# Reshaping a minibinder along the helices of a YlbF family regulator

The surface this binder covers is a long, mostly helical face of a YlbF family regulator from an Oscillospiraceae bacterium. Aromatic and aliphatic side chains lie among lysines and arginines, with a charged loop at one end. The binder, a 73-residue helical miniprotein, lays its second helix along this face and brings its first helix up to the loop.

Target sequence: MDIIELSRELGRKIQQEESYVALQEANKAVEADEALQALIGEFNLHKLQLNEKLTAAERDEEAIKELNTKMRTLYADIMANDSMIKLNEAKNTFDGIMQRVFAIVSNSANGEDPNTTDYHACTGSCSTCGGCH

Starting binder: QSLEEYLEPLKEVLKKAKSLEFMREIFESFVIVRHFDLDENGESSEEEKEEIEEMMEEVLEEAEEEFEERQSQ

Computed backbone of the complex, before any changes:
């Protein structure tokens, strides 16, 4: 099996991950959650209103503050929605797996040992951590 | 929406602000809108949100310094 066929096998395995399946189901749940979609729609409406106020010849700072307060409340309600919580959990898990997959591939291409290399969290310069950031 | 496309509108609004309180108010709202957009697009990790917020904080700090310079003249 050549490297391209191995990459296709990796792609098939990625789609079999429990976190990938959970992410697909969570996306469907978000799209089907009418209460959540209404909150998102309202947030987007206020976002457009904010842009209008910010570009107006005279800026109404009190109207902008009121819009900001509404948007903060909406965002909190959106993030507290159960469908949204499940989506974020699935995405964080799947992203973590993919971060490791990409790190192993990238580090190996840079000469590290594929049997031992893995993702490393870096707090600074990439010169001290191969394959992170 | 690219980070540069988001940072430039933030810079413009902060430059015209009449008070430090208004600057900080708008900063928080821009952070929330950016996080919302990333969440909606499925592009956000906690690391990406932290990096974006750090860059926006740098923009805020620069704007606050410029505001204070204008007040001292």
């Amino acid at each position: 099996m050549d490297i391209i066929e191995l990459s296709r096998e990796l792609g098939r395995k990625i789609q079999q991950e429990e976190s990938y399946v959970a992410l697909q189901e969570a996306n469907k749940a978000v799209e089907a959650d009418e209460a959540l979609q209404a909150l998102i729609g309202e947030f987007n409406l206020h976002k457009l209103q904010l842009n209008e106020k910010l570009t107006a010849a005279e800026r109404d700072e009190e109207a902008i503050k009121e819009l900001n307060t509404k948007m903060r409340t909406l965002y909190a309600d959106i993030m507290a929605n159960d469908s949204m919580i499940k989506l974020n959990e699935a995405k964080n898990t799947f992203d973590g797996i993919m971060q490791r997959v990409f790190a192993i591939v990238s580090n190996s291409a840079n000469g590290e040992d594929p049997n031992t290399t893995d993702y490393h969290a870096c707090t600074g310069s990439c010169s001290t951590c191969g394959g992170c950031h | 929406q690219s980070l540069e496309e988001y940072l430039e509108p933030l810079k413009e609004v902060l430059k015209k602000a009449k008070s430090l309180e208004f600057m900080r108010e708008i900063f928080e709202s821009f952070v929330i809108v950016r996080h919302f957009d990333l969440d909606e697009n499925g592009e956000s990790s906690e690391e990406e949100k932290e990096e974006i917020e750090e860059m926006m904080e740098e923009v805020l700090e620069e704007a606050e310094e410029e505001f204070e310079e204008r007040q001292s003249q």

All structures here, and all verdicts on whether a change helps, harms or maintains binding, are computed rather than measured. Each step modifies the running best, initially the starting binder.

## Step 1: E25S

E25S leaves predicted binding unchanged. In binder helix 2, Glu25 lies against the target's Lys65 and Asn68 and forms a salt bridge with Arg72. Serine makes only a backbone hydrogen bond to Asn68, so the salt bridge appears dispensable. The change is not kept.

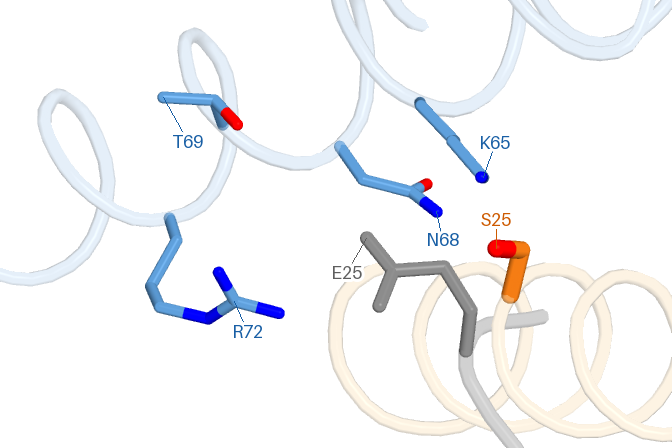
E25S, with the old side chain gray, the new one orange, and target Lys65, Asn68, Thr69 and Arg72 blue. Dashes in these pictures mark polar contacts in a single prediction; the text follows the consensus of the predictions, so the two can differ.

## Step 2: F30M and I32A

Together, F30M and I32A are computed to be unfavorable. Binder Phe30 rests on target Leu54, whereas methionine finds no lasting partner. Binder Ile32 spans the target's Phe43, Arg72 and Tyr75; alanine reaches only Tyr75, and binder Glu25 also loses its salt bridge. Thinner hydrophobic packing at either position could be responsible, and both changes are dropped.

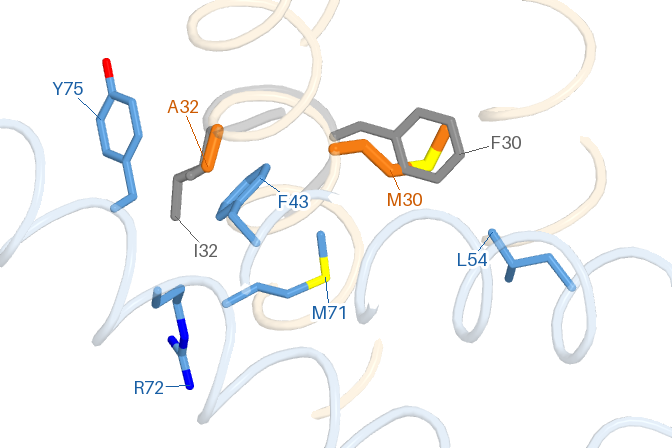
I32A and F30M beside target Phe43, Leu54, Arg72 and Tyr75.

## Step 3: F22Y and S29F

The predicted effect of F22Y with S29F is strongly negative. Binder Phe22 sits against target Glu61, Ile64 and Lys65, and binder Ser29 against target Asn68. The variant cannot be placed reliably and is discarded. A ring replacing the small serine may crowd the interface, though the added hydroxyl at 22 could also contribute.

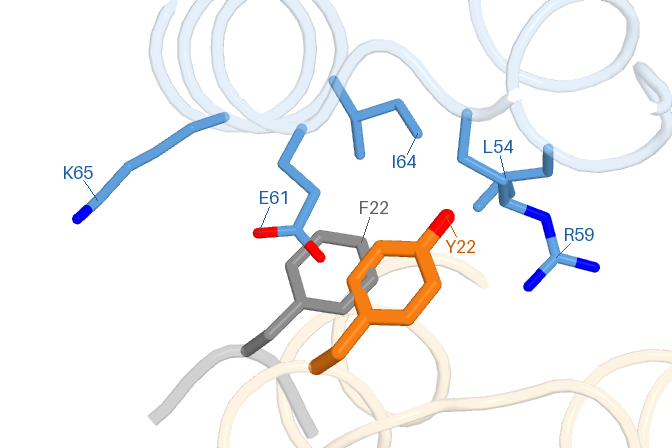
F22Y near target Glu61, Ile64 and Lys65.

## Step 4: K16Y and E47T

K16Y with E47T is neutral in silico. Lys16, in binder helix 1, leans on target Arg59 and makes a backbone hydrogen bond to it; tyrosine merely grazes it. In binder helix 3, threonine gives up Glu47's hydrogen bond to target Gln99. Neither original interaction seems essential, and the running best stands.

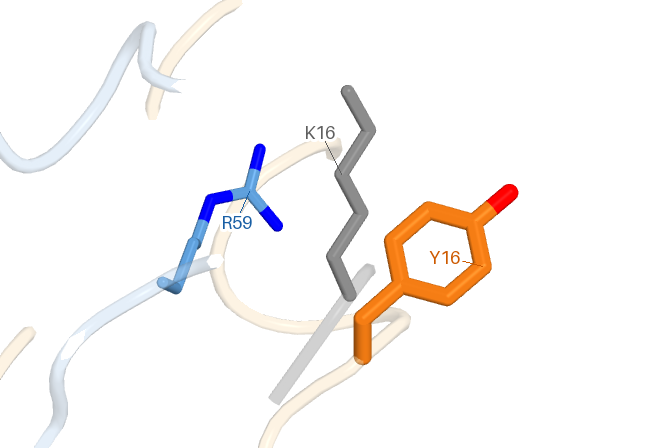
K16Y next to target Arg59.

## Step 5: F36I, D39N and E47I

Predicted binding holds level with F36I, D39N and E47I. Binder Phe36 covers the target's Ile40, Phe43, Asn44, Tyr75 and Ile78, and isoleucine retains Phe43, Tyr75 and Ile78. Binder positions 39 and 47 lose their hydrogen bonds to target Tyr75 and Gln99, respectively, but binder His35 gains one to Tyr75, perhaps compensating. None of the changes is carried forward.

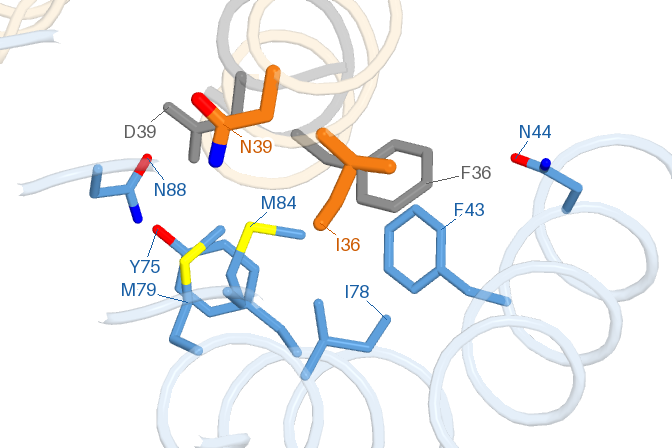
F36I and D39N among target Phe43, Tyr75, Ile78, Met79 and Met84.

## Step 6: S44V

S44V has no appreciable predicted effect. This binder loop serine only brushes target Asp95, and valine makes no persistent contact, so little seems to be at stake. Serine stays.

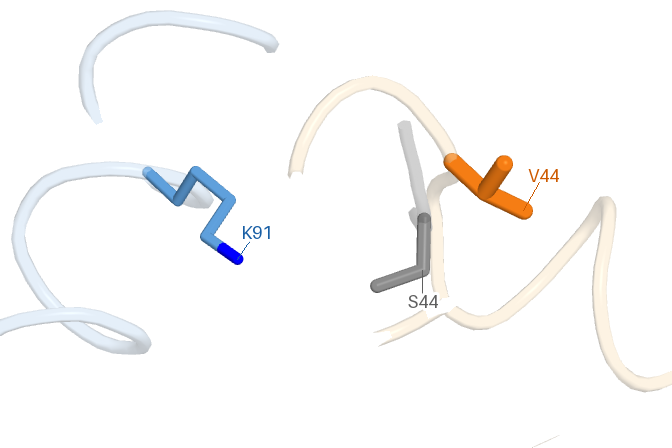
S44V with target Lys91.

## Step 7: E21L and F36L

Combining E21L and F36L is predicted to destabilize the complex severely. Binder Glu21 scarcely reaches target Lys65, while binder Phe36 is well seated by target Phe43 and Ile78, so suspicion falls on losing the ring. With no dependable model of the variant, that remains a guess. Both changes are rejected.

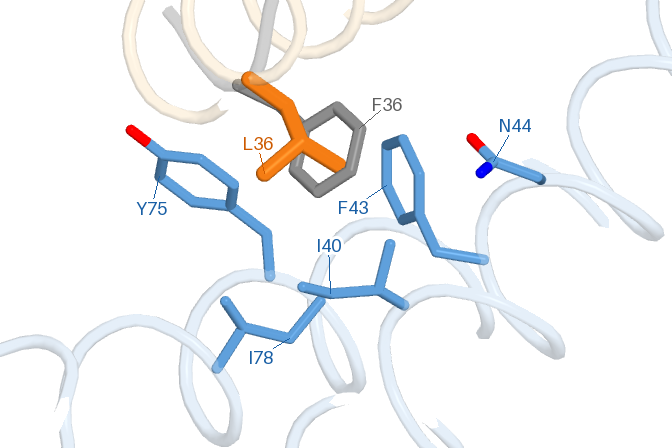
F36L amid target Ile40, Phe43, Asn44, Tyr75 and Ile78.

## Step 8: F36V

On its own, F36V reduces predicted binding. The ring's broad contact with the target's hydrophobic patch gives way to an uncertain binding position. Valine is plausibly too short to cover the patch, although size need not be everything: isoleucine was tolerated in one combination and leucine was not in another. The binder keeps Phe36.

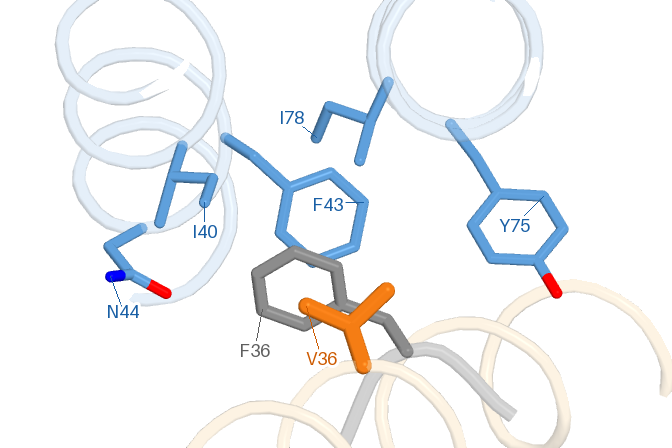
F36V facing target Ile40, Phe43, Asn44, Tyr75 and Ile78.

## Step 9: A17I

A17I performs about as well as the running best in silico. From the loop after binder helix 1, alanine and isoleucine alike only skim target Arg59. The extra bulk apparently finds nothing to fill, and it is not retained.

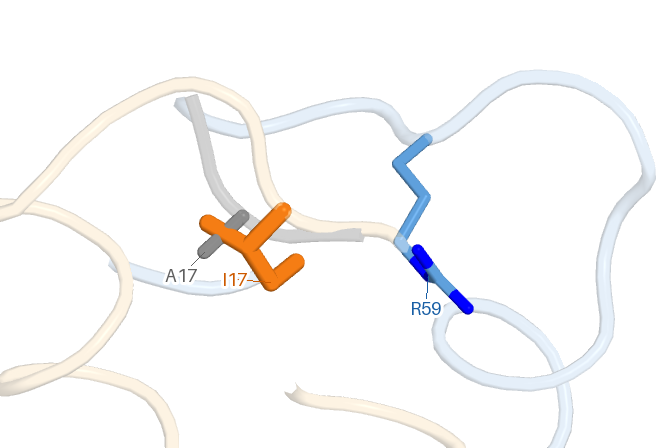
A17I alongside target Arg59.

## Step 10: I32K

I32K is computed to be highly unfavorable. Binder Ile32 nestles against the target's Phe43, Arg72 and Tyr75, and the lysine variant has no trustworthy bound arrangement. A positive charge pushed into a largely nonpolar site beside an arginine is the likely problem. Isoleucine remains.

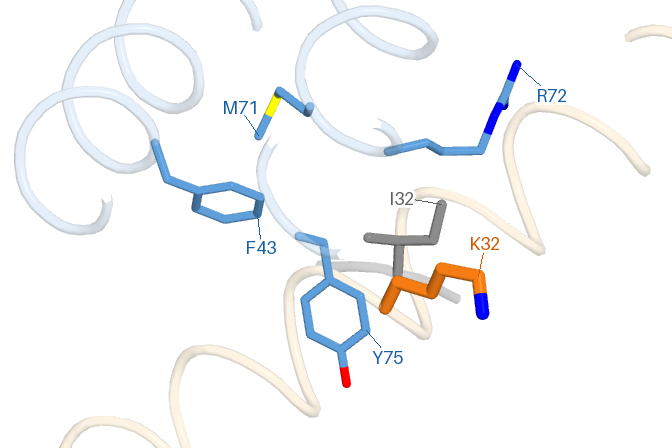
I32K among target Phe43, Met71, Arg72 and Tyr75.

## Step 11: H35V, G42Q and K49M

The combination of H35V, G42Q and K49M underperforms in silico. Binder position 35 stays in glancing contact with target Tyr75, while position 49 loses its faint touch on that ring. In the binder loop, position 42 shifts from the fringe of target Lys91 to that of Asn27. These marginal contacts do not explain the loss, and the set is dropped.

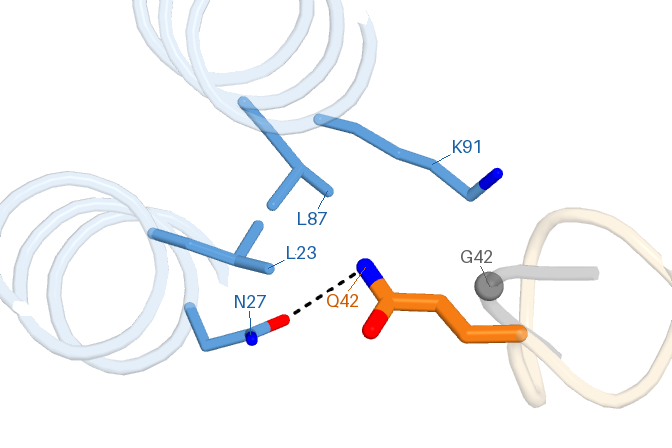
G42Q with target Leu23, Asn27, Leu87 and Lys91.

## Step 12: E25D, F30Y and S45Q

With E25D, F30Y and S45Q, predicted binding is unchanged. Binder Asp25, like serine earlier, trades the salt bridge to target Arg72 for a backbone hydrogen bond to Asn68. Binder Tyr30 still rests on target Leu54, suggesting that either aromatic ring serves. Binder loop position 45 has no steady partner before or after. The starting binder remains the running best.

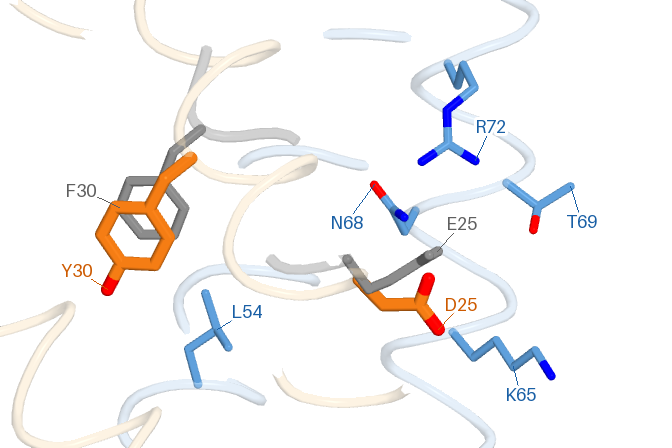
E25D and F30Y near target Leu54, Lys65, Asn68 and Arg72.

## Step 13: E25S and H35Y

Pairing E25S with H35Y has a negative predicted effect, and the variant's contacts cannot be assigned with confidence. Since E25S alone was neutral, the tyrosine or the pairing is implicated. Binder His35 sits at the edge of target Tyr75, where a larger ring may fit poorly. Neither change is kept.

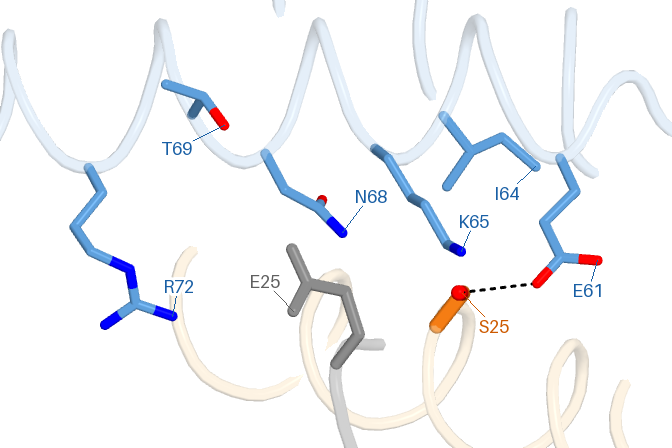
E25S beside target Lys65, Asn68 and Arg72.

## Step 14: P9Q and K16R

Predicted binding is greatly improved by P9Q with K16R. Like the lysine, binder Arg16 lies along target Arg59, but it now hydrogen bonds to the backbone of the target loop at Ala56 and Ala57. A guanidinium group suits exposed carbonyls, which may outweigh the nearby like charge.

Binder Gln9 just reaches target Asn51, where proline had no regular contact, and removing proline may also steady helix 1. The two contributions cannot be separated. Both changes enter the running best.

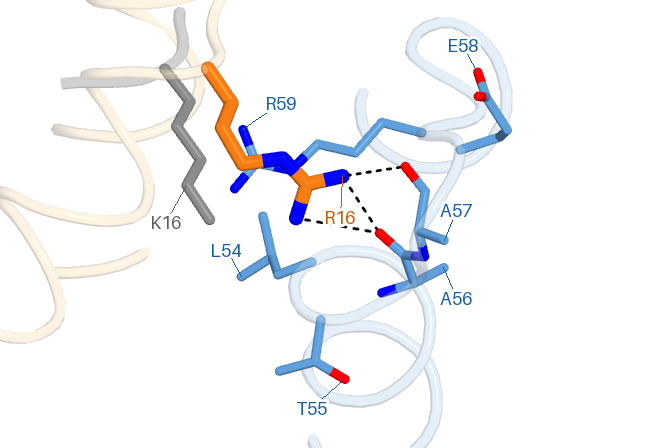
K16R at target residues Leu54 through Arg59.

## Step 15: D39M

D39M is predicted to stabilize the complex. In the running best, binder Asp39 hydrogen bonds to target Tyr75 and touches Met79. Methionine instead settles against the target's Ile78 and Met84. Binder His35 gains packing with Tyr75, while binder Ile32 loses its packing with target Arg72. A longer, uncharged side chain probably suits this greasy patch better than a carboxylate, and the change is carried forward.

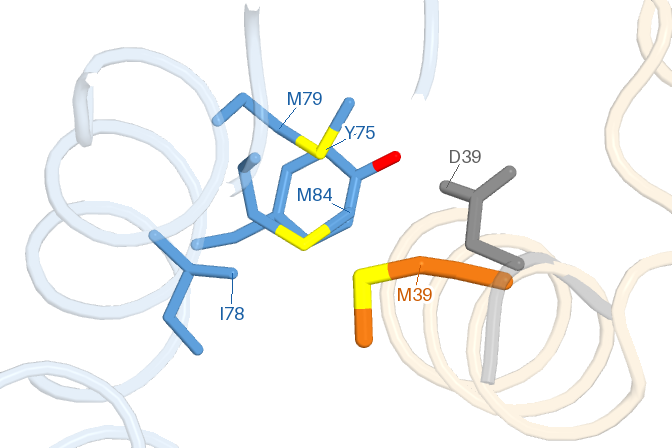
D39M among target Tyr75, Ile78, Met79 and Met84.

## Step 16: M39Q

M39Q is computed to be neutral. Glutamine leaves target Ile78 but contacts Met79 and Met84 and hydrogen bonds to Asn88. Elsewhere, binder Glu40 and Lys49 gain contacts with target Ile40 and Tyr75, and binder Phe22 leaves target Lys65. As the shorter asparagine brought no gain in step 5, reach without charge may be what counts. The binder keeps Met39.

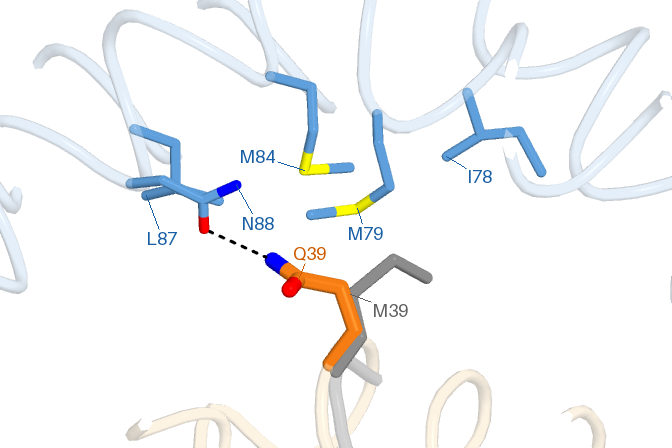
M39Q near target Ile78, Met79, Met84 and Asn88.

## Step 17: V13S, E25D and H35L

The variant with V13S, E25D and H35L outperforms the running best in silico. Binder Ser13 gives up valine's contact with target Leu54 but adds a hydrogen bond to Arg59 alongside the existing backbone one. Binder Asp25 keeps target Lys65 and releases Asn68 and Arg72, while binder Glu28 gains packing and a backbone hydrogen bond with that arginine. Binder Leu35 takes over histidine's place against target Tyr75.

The new bond to the loop or the more hydrophobic partner for Tyr75 could account for the gain, but neither is isolated. All three changes join the running best.

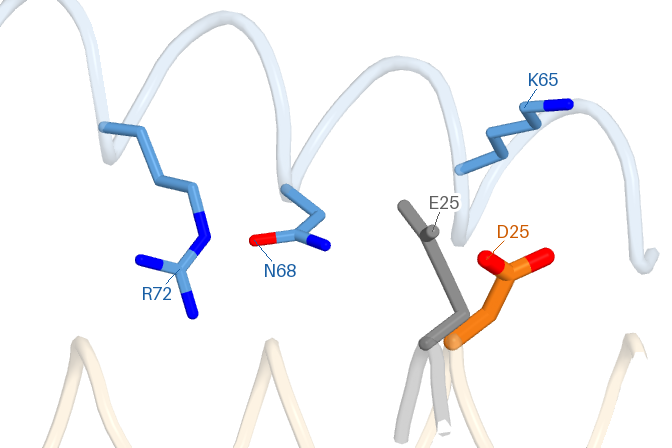
E25D with target Lys65, Asn68 and Arg72.

## Step 18: F22E, E28Q and I32T

F22E, E28Q and I32T together preserve predicted binding. Binder Glu22 loses the ring's contact with target Ile64 and forms a salt bridge to Arg59, though close to the like-charged Glu61. Binder Gln28 exchanges target Arg72 for a hydrogen bond to Asn68. Binder Thr32, branched like isoleucine, retains the target's Phe43, Met71, Arg72 and Tyr75. Gains and losses may cancel, and the running best stands.

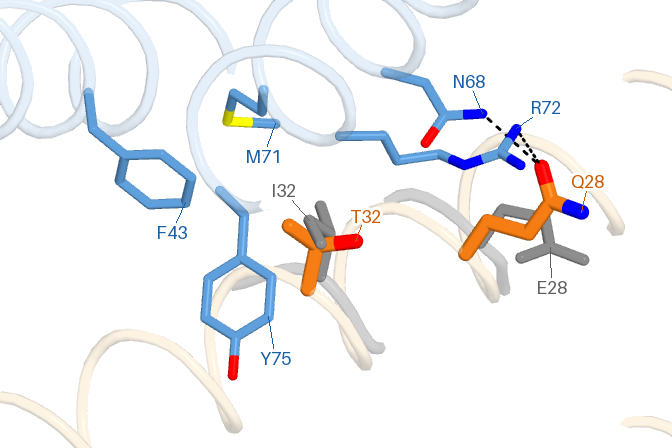
I32T and E28Q beside target Phe43, Asn68, Met71, Arg72 and Tyr75.

## Step 19: A17Y, F22H and F36Y

A17Y, F22H and F36Y sharply reduce predicted binding. Binder Tyr17 now lies against target Arg59, and binder His22 hydrogen bonds to target Glu61 but leaves Arg59 and Ile64. Binder Tyr36 meets target Phe43 and Tyr75 while losing Ile40, Asn44 and Ile78. The binder's Phe30 and Met39 also part from target Leu54 and Ile78, respectively. The hydroxyl at 36 may displace the helix, though the other changes could share the blame. None is adopted.

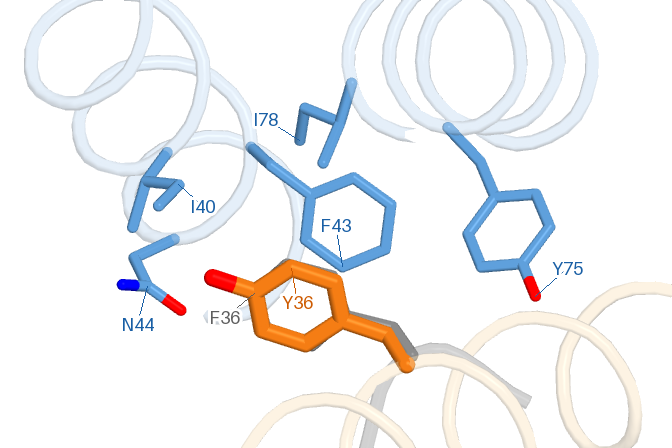
F36Y amid target Ile40, Phe43, Asn44, Tyr75 and Ile78.

## The resulting binder: P9Q, V13S, K16R, E25D, H35L and D39M

The overall best is the design from step 17, which far outperforms the starting binder in silico and has a confidently predicted interface.

Final binder: QSLEEYLEQLKESLKRAKSLEFMRDIFESFVIVRLFDLMENGESSEEEKEEIEEMMEEVLEEAEEEFEERQSQ

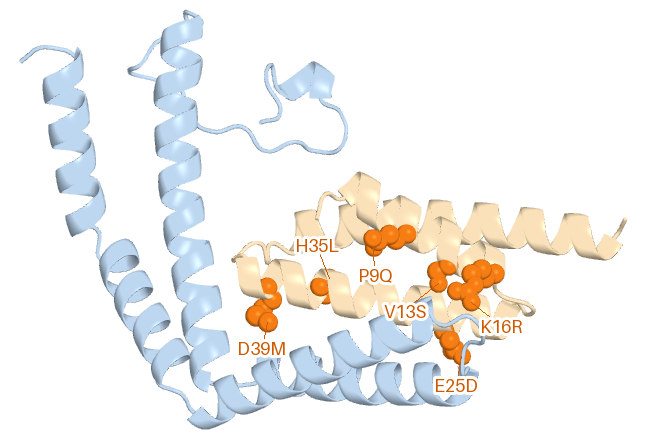
The whole final complex, with the target pale blue, the binder pale orange and the side chains that differ from the start as orange spheres.

## What this target wants from a binder

The predictions favor a hydrophobic stripe along binder helix 2. At its heart, binder Phe36 covers target Ile40, Phe43 and Ile78, and an uncharged, branched residue at 32 meets target Phe43, Met71 and Tyr75. Around them, the favored choices are an aromatic ring at 30 against target Leu54 and a long, neutral methionine or glutamine at 39 beside target Met84.

At the target loop, the models favor binder Arg16 bonding to the backbone, a gain seen together with Gln9. They also favor binder Ser13 bonding to target Arg59, seen together with the binder's Asp25 and Leu35. A salt bridge from binder position 25 appears optional, and added hydrophobic bulk at loop positions 17 and 44 brings no predicted benefit.

The clearest things to avoid, by these predictions, are lysine at binder position 32 and valine at 36. Alanine at 32, leucine or tyrosine at 36, phenylalanine at 29 and tyrosine at 35 are also suspect, though each was tested only alongside other changes.